Engineer: How does a binder grip a surface that mixes acidic side chains with exposed leucines and aromatic rings? Covering the greasy parts is favorable, but burying a carboxylate without a partner is costly. That is the problem for a nanobody at this site on D,D-heptose 1,7-bisphosphate phosphatase.

The target sequence is: MKQKAIFLDRDGTLNIDHGYVHQIDDFEFIEGVIPTLRKLKQMGYLLVLVTNQSGIARGYFTEDQFLQLTEWFDWSLAEQGIDFDGLYYCPHHPDGIGEYKEDCDCRKPKAGMFIQAINDLNIDPTKSIMVGDKLEDLLAAENAGVKTKILVKTGKPVTDEGIKKADFVLDSLVDLPKML

The starting nanobody is: EVQLQASGGGLVQAGGSLRLSCAASGRISLASTWAWFRQAPGKEREFVTAIRGVGGRTSYTDSVKGRFTISRDNAKNTVYLEMNSLKPEDTAVYYCATTTSYNGDGYYSPEDYDYWGQGTQVTVSS

Analyst: The structures and binding effects described here are all computed, not measured. Numbering runs sequentially along each chain, without an antibody scheme. In the starting binder's CDR1, R27 forms salt bridges with target D74 and D83, and L30 rests against target D74, F84, D85 and L87. CDR2 meets the strand carrying target L87 and Y89, while Y102 in CDR3 lies along a target helix.

Engineer: What does the binder mutation S29G do in CDR1?

Analyst: Predicted affinity is higher, and this variant becomes the working design. Serine hydrogen-bonds to target D74 and leans on W75, whereas glycine only grazes them. Other contacts go too, including the salt bridge from binder R57 to target E63. These losses do not explain the gain, though glycine may let the loop settle more comfortably.

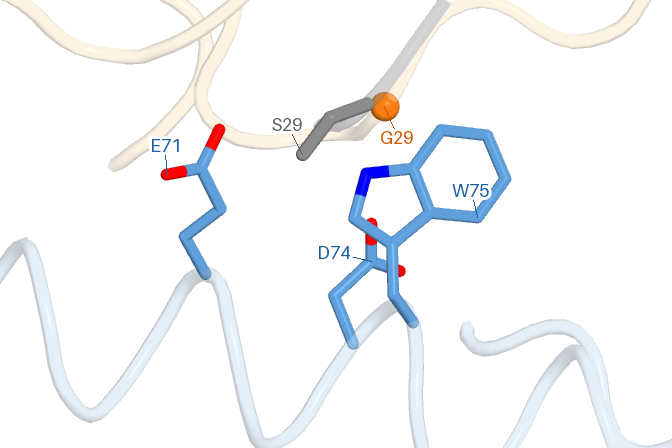
S29G beside target E71, D74 and W75, with the old side chain gray, the new one orange and target residues blue. Dashes in these pictures mark polar contacts in a single prediction; only those that persist from model to model count as bonds in the text.

Engineer: And S101G, in CDR3?

Analyst: It is superior by the score and is carried forward. Either residue makes only glancing contact with target E71, but binder V54 now regains contact with target T70, and binder Y102 with target Q68. The benefit may come from how the neighbors are seated.

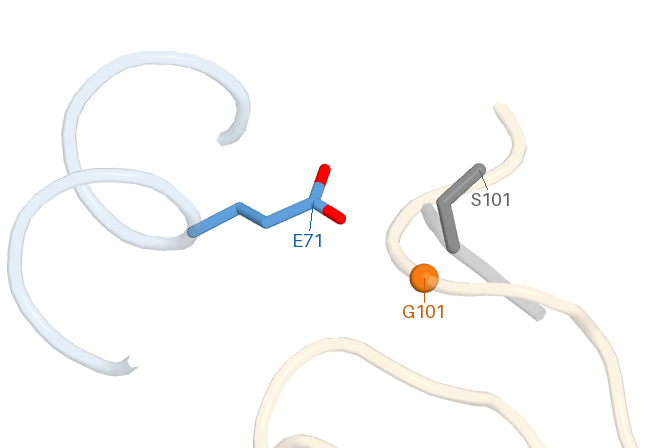
S101G with target E71.

Engineer: How does G55Q fare in CDR2?

Analyst: Predicted binding is weaker, so glycine stays. Its backbone hydrogen-bonds to the target's L87 backbone and to Q116. Glutamine trades those bonds for packing against target Y89 and a bond to that residue's backbone. Meanwhile binder V54 loses target L67 and T70, and binder N74 loses its bond to the target's D85 backbone, suggesting that this loop accommodates glutamine at a cost.

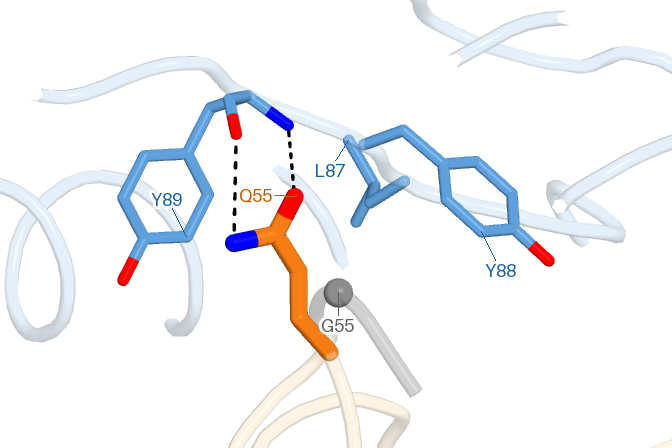
G55Q alongside target L87, Y88 and Y89.

Engineer: What about Y102F in CDR3?

Analyst: That variant is inferior by the score and is set aside. Phenylalanine still lies against target D64, L67 and Q68 and keeps the backbone bond to E71. It loses the packing on E71 and, lacking a hydroxyl, the hydrogen bond to D64. That carboxylate probably prefers a donor beside it.

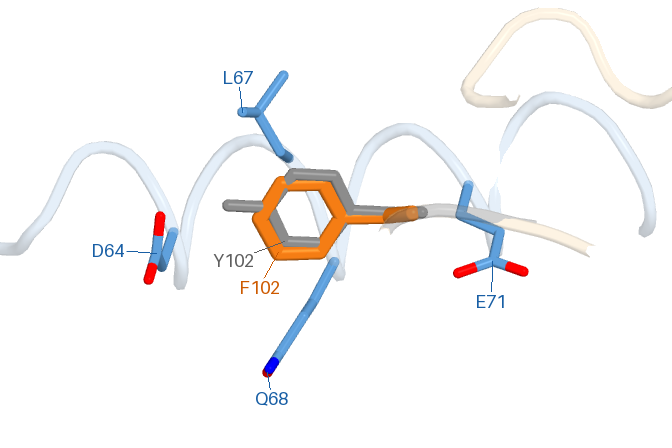
Y102F with target D64, L67, Q68 and E71.

Engineer: What happens with R27K in CDR1?

Analyst: Predicted affinity is much lower, and arginine is retained. Both residues form salt bridges with target D74 and D83 and touch W75 and A78, so the contacts leave the drop unexplained. Arginine's flat guanidinium group may span the two acids with better geometry than lysine's amine.

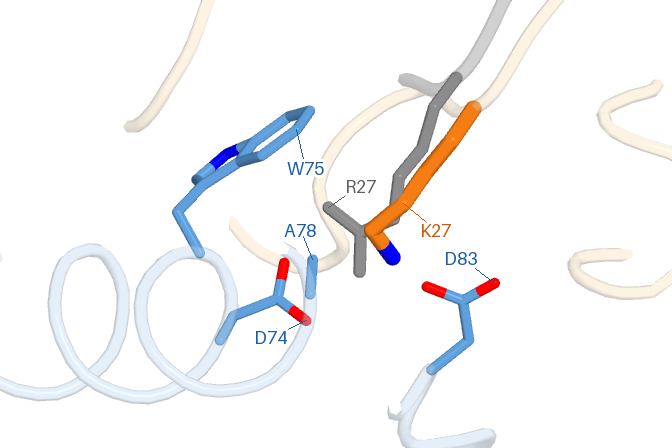
R27K among target D74, W75, A78 and D83.

Engineer: What do V54P and G55Q do together in CDR2?

Analyst: Predicted binding is stronger, and both enter the working design. Proline keeps valine's contacts with target L67, L87 and Y89, though not T70. Glutamine gives up glycine's bond to target L87, but lies against Y88 and Y89, bonds to the Y89 backbone and preserves the backbone bond to Q116. Binder N74 again loses target D85.

Since G55Q alone scores worse on the same background, proline makes the difference when glutamine is present, perhaps by restraining the loop. Whether proline would help alone is unknown.

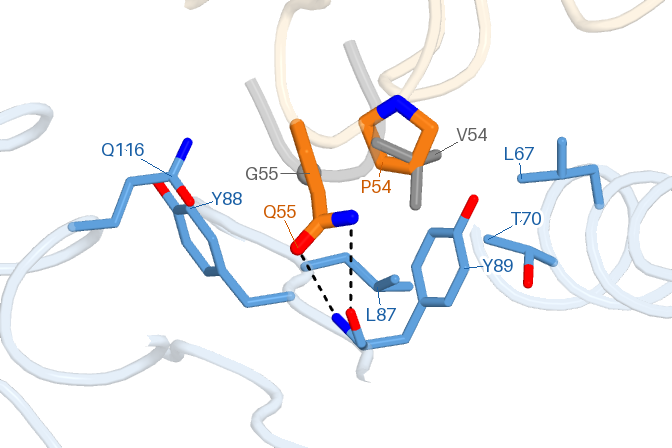
V54P and G55Q with target L67, T70, L87, Y88, Y89 and Q116.

Engineer: How does A31T in CDR1 compare?

Analyst: It gives higher predicted affinity and is kept. Alanine touches only target E71, while threonine reaches T70 as well. Its short, branched side chain plausibly fills a little spare room against the helix.

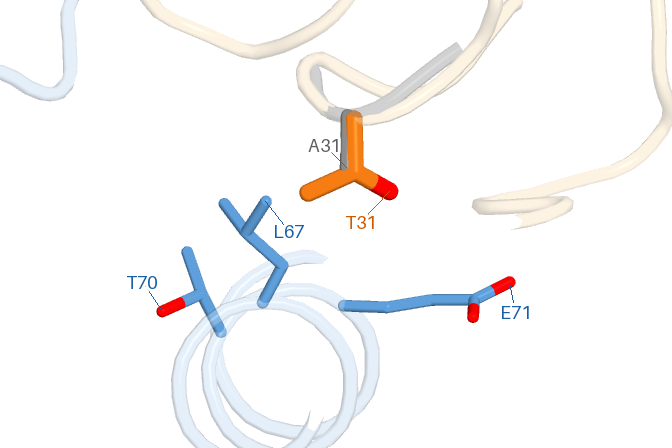
A31T beside target L67, T70 and E71.

Engineer: And P54T, back in CDR2?

Analyst: By the score it is inferior, so proline remains. Threonine adds a hydrogen bond to the target's L87 backbone and still touches that residue, but loses L67 and Y89. The new bond apparently cannot make up for proline's broader nonpolar contact or its rigidity.

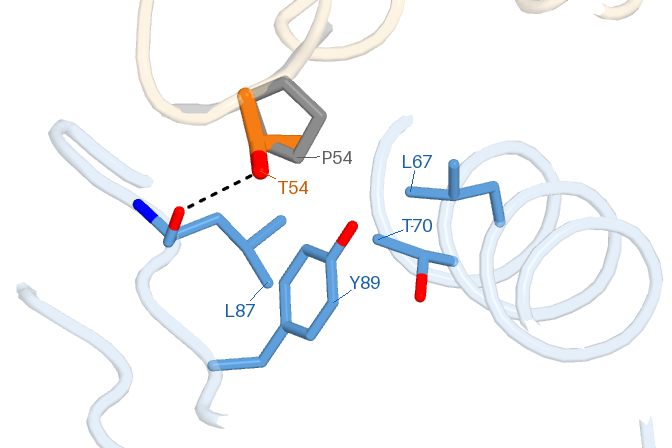
P54T with target L67, T70, L87 and Y89.

Engineer: What is the effect of R27L in CDR1?

Analyst: Predicted binding is far weaker, and the mutation is dropped. Leucine still meets target W75, but loses A78 and the salt bridges to D74 and D83. Taken with the lysine variant, this suggests that the site needs arginine's shape as well as its charge.

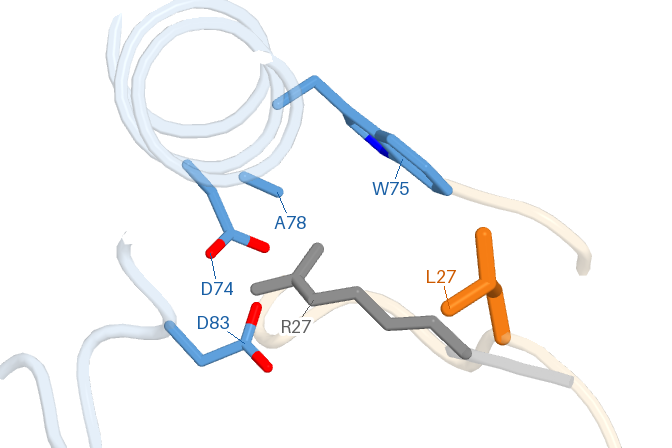
R27L among target D74, W75, A78 and D83.

Engineer: What if CDR1 takes I28L and G29T together?

Analyst: The pair is far inferior by the score, and neither is kept. Isoleucine brushes target W75, while leucine finds no consistent partner. Threonine presses on target E71 in place of glycine's faint contact with D74 and W75. The loop may be distorted, but the blame cannot be assigned to either mutation alone.

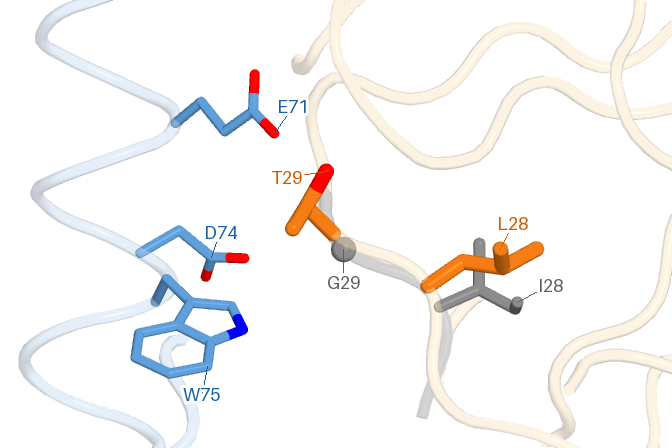
I28L and G29T near target E71, D74 and W75.

Engineer: Where does Y102W in CDR3 come out?

Analyst: Predicted affinity is about the same, and the working design keeps tyrosine. Tryptophan preserves the hydrogen bonds to target D64 and E71 and the packing against L67, though not against D64 or Q68. Tyrosine and tryptophan can both donate a side-chain hydrogen bond and phenylalanine cannot, which supports the idea that D64 wants a donor.

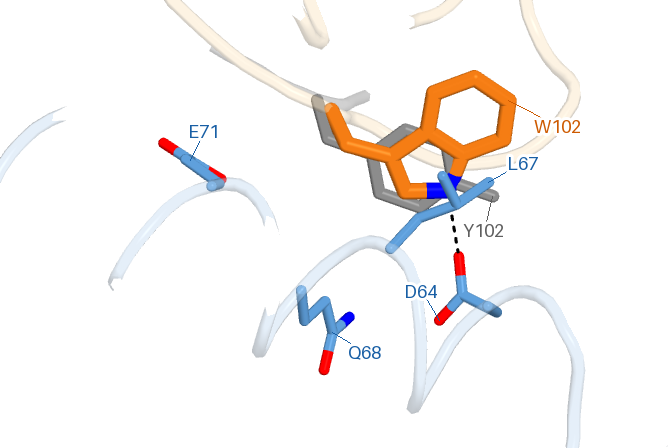
Y102W with target D64, L67, Q68 and E71.

Engineer: How about G29L in CDR1?

Analyst: Predicted binding is much weaker, so glycine is retained. Leucine settles against target W75, which glycine hardly reaches. Binder R27 loses its packing against target W75 and A78, gaining packing on D83 and a bond to the F84 backbone. Leucine seems to displace the arginine. Every comparison at position 29 fits a preference for minimal bulk.

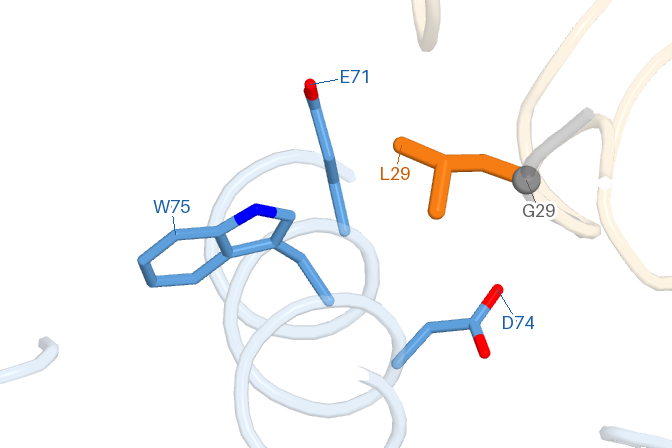
G29L beside target E71, D74 and W75.

Engineer: What does T31N do in the same loop?

Analyst: It has far lower predicted affinity, and threonine stays. Asparagine hydrogen-bonds to the target's L67 backbone but gives up the packing against T70 and E71. Considering alanine too, a close fit to this helix appears to matter more than an added polar bond.

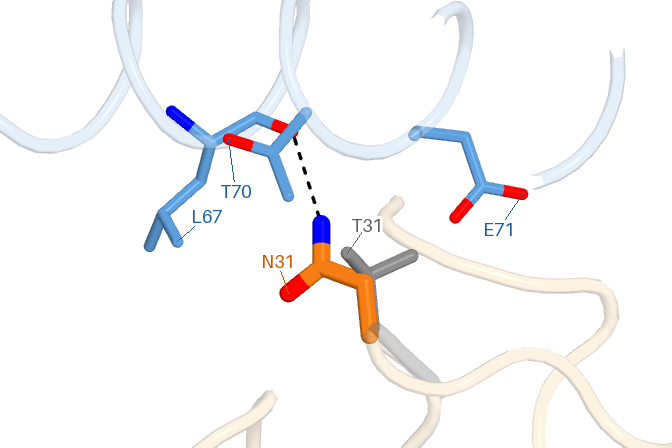
T31N with target L67, T70 and E71.

Engineer: And T100G, in CDR3?

Analyst: This variant is superior by the score and becomes the working design. Threonine only skims target E71 and W75, and glycine has no persistent target contact. No new interaction accounts for the gain, although removing a branched side chain might ease strain in the loop.

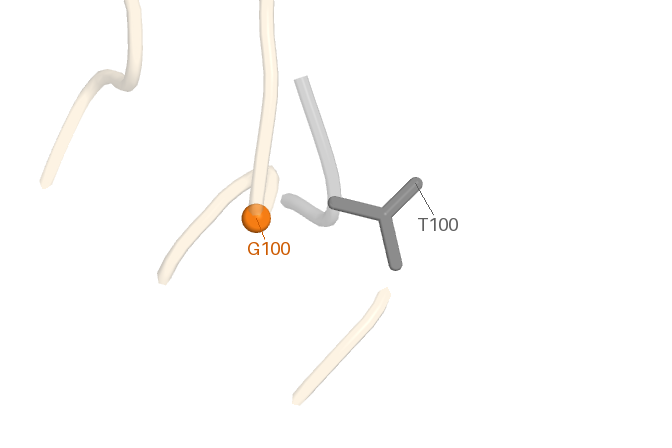
T100G, with no target residue close enough to be drawn.

Engineer: What comes of Q55M in CDR2?

Analyst: Predicted binding is essentially unchanged, so glutamine stays. Methionine keeps the packing against target Y88 and Y89 and the backbone bond to Q116, but loses the bond to the Y89 backbone. Elsewhere, binder T31 gains a hydrogen bond to target E71, and binder R57 loses its salt bridge to target E63. Covering the tyrosines may matter more than glutamine's amide, though these other shifts blur the comparison.

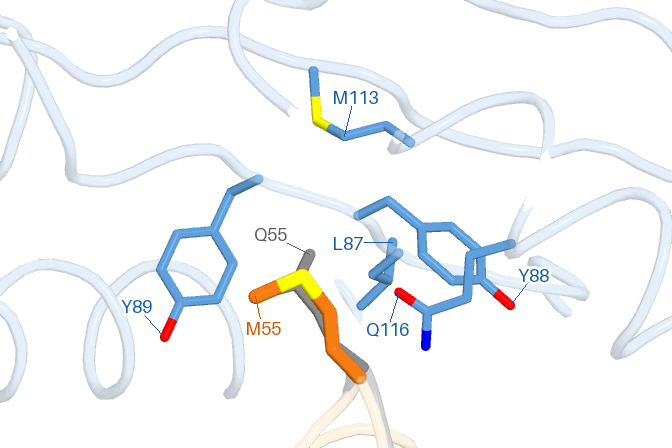
Q55M with target L87, Y88, Y89, M113 and Q116.

Engineer: Which design is best overall?

Analyst: The one carrying S29G, A31T, V54P, G55Q, T100G and S101G. Its predicted affinity is far higher than that of the starting nanobody, and its interface is modelled with confidence.

Its sequence is: EVQLQASGGGLVQAGGSLRLSCAASGRIGLTSTWAWFRQAPGKEREFVTAIRGPQGRTSYTDSVKGRFTISRDNAKNTVYLEMNSLKPEDTAVYYCATTGGYNGDGYYSPEDYDYWGQGTQVTVSS

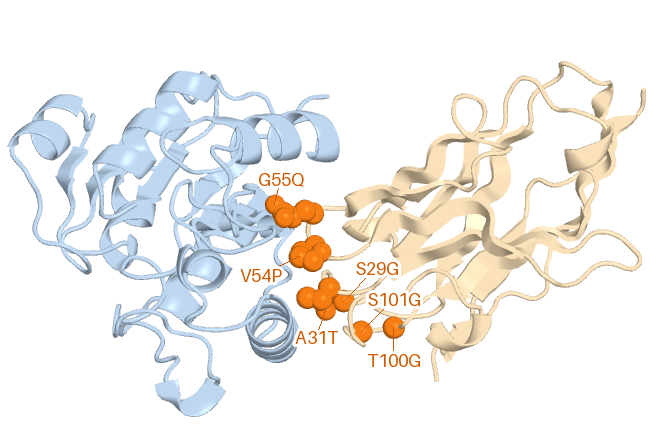
The final complex, with the target pale blue, the binder pale orange and side chains that differ from the start as orange spheres.

Engineer: So what does this target want from a binder?

Analyst: The predictions favor specific partners for its acids and close packing on the surfaces between them. At binder position 27 they favor arginine, which pairs with target D74 and D83 while resting on W75. At 102 they favor an aromatic ring that can donate a hydrogen bond to target D64. Binder L30 covers target F84 and L87, and binder R57 pairs with target E63, although no variant tests either.

For packing, the favored binder residues are a compact threonine at 31 and proline at 54, together with a long side chain at 55, glutamine or methionine, over target Y88 and Y89. Glycine is preferred at binder positions 29, 100 and 101, where direct contact is minimal.

The predictions argue against bulk at 29, lysine or leucine at 27, a ring without a donor at 102, and glutamine at 55 beside valine at 54. They also disfavor giving up packing at 31 or 54 for a hydrogen bond to the target's backbone.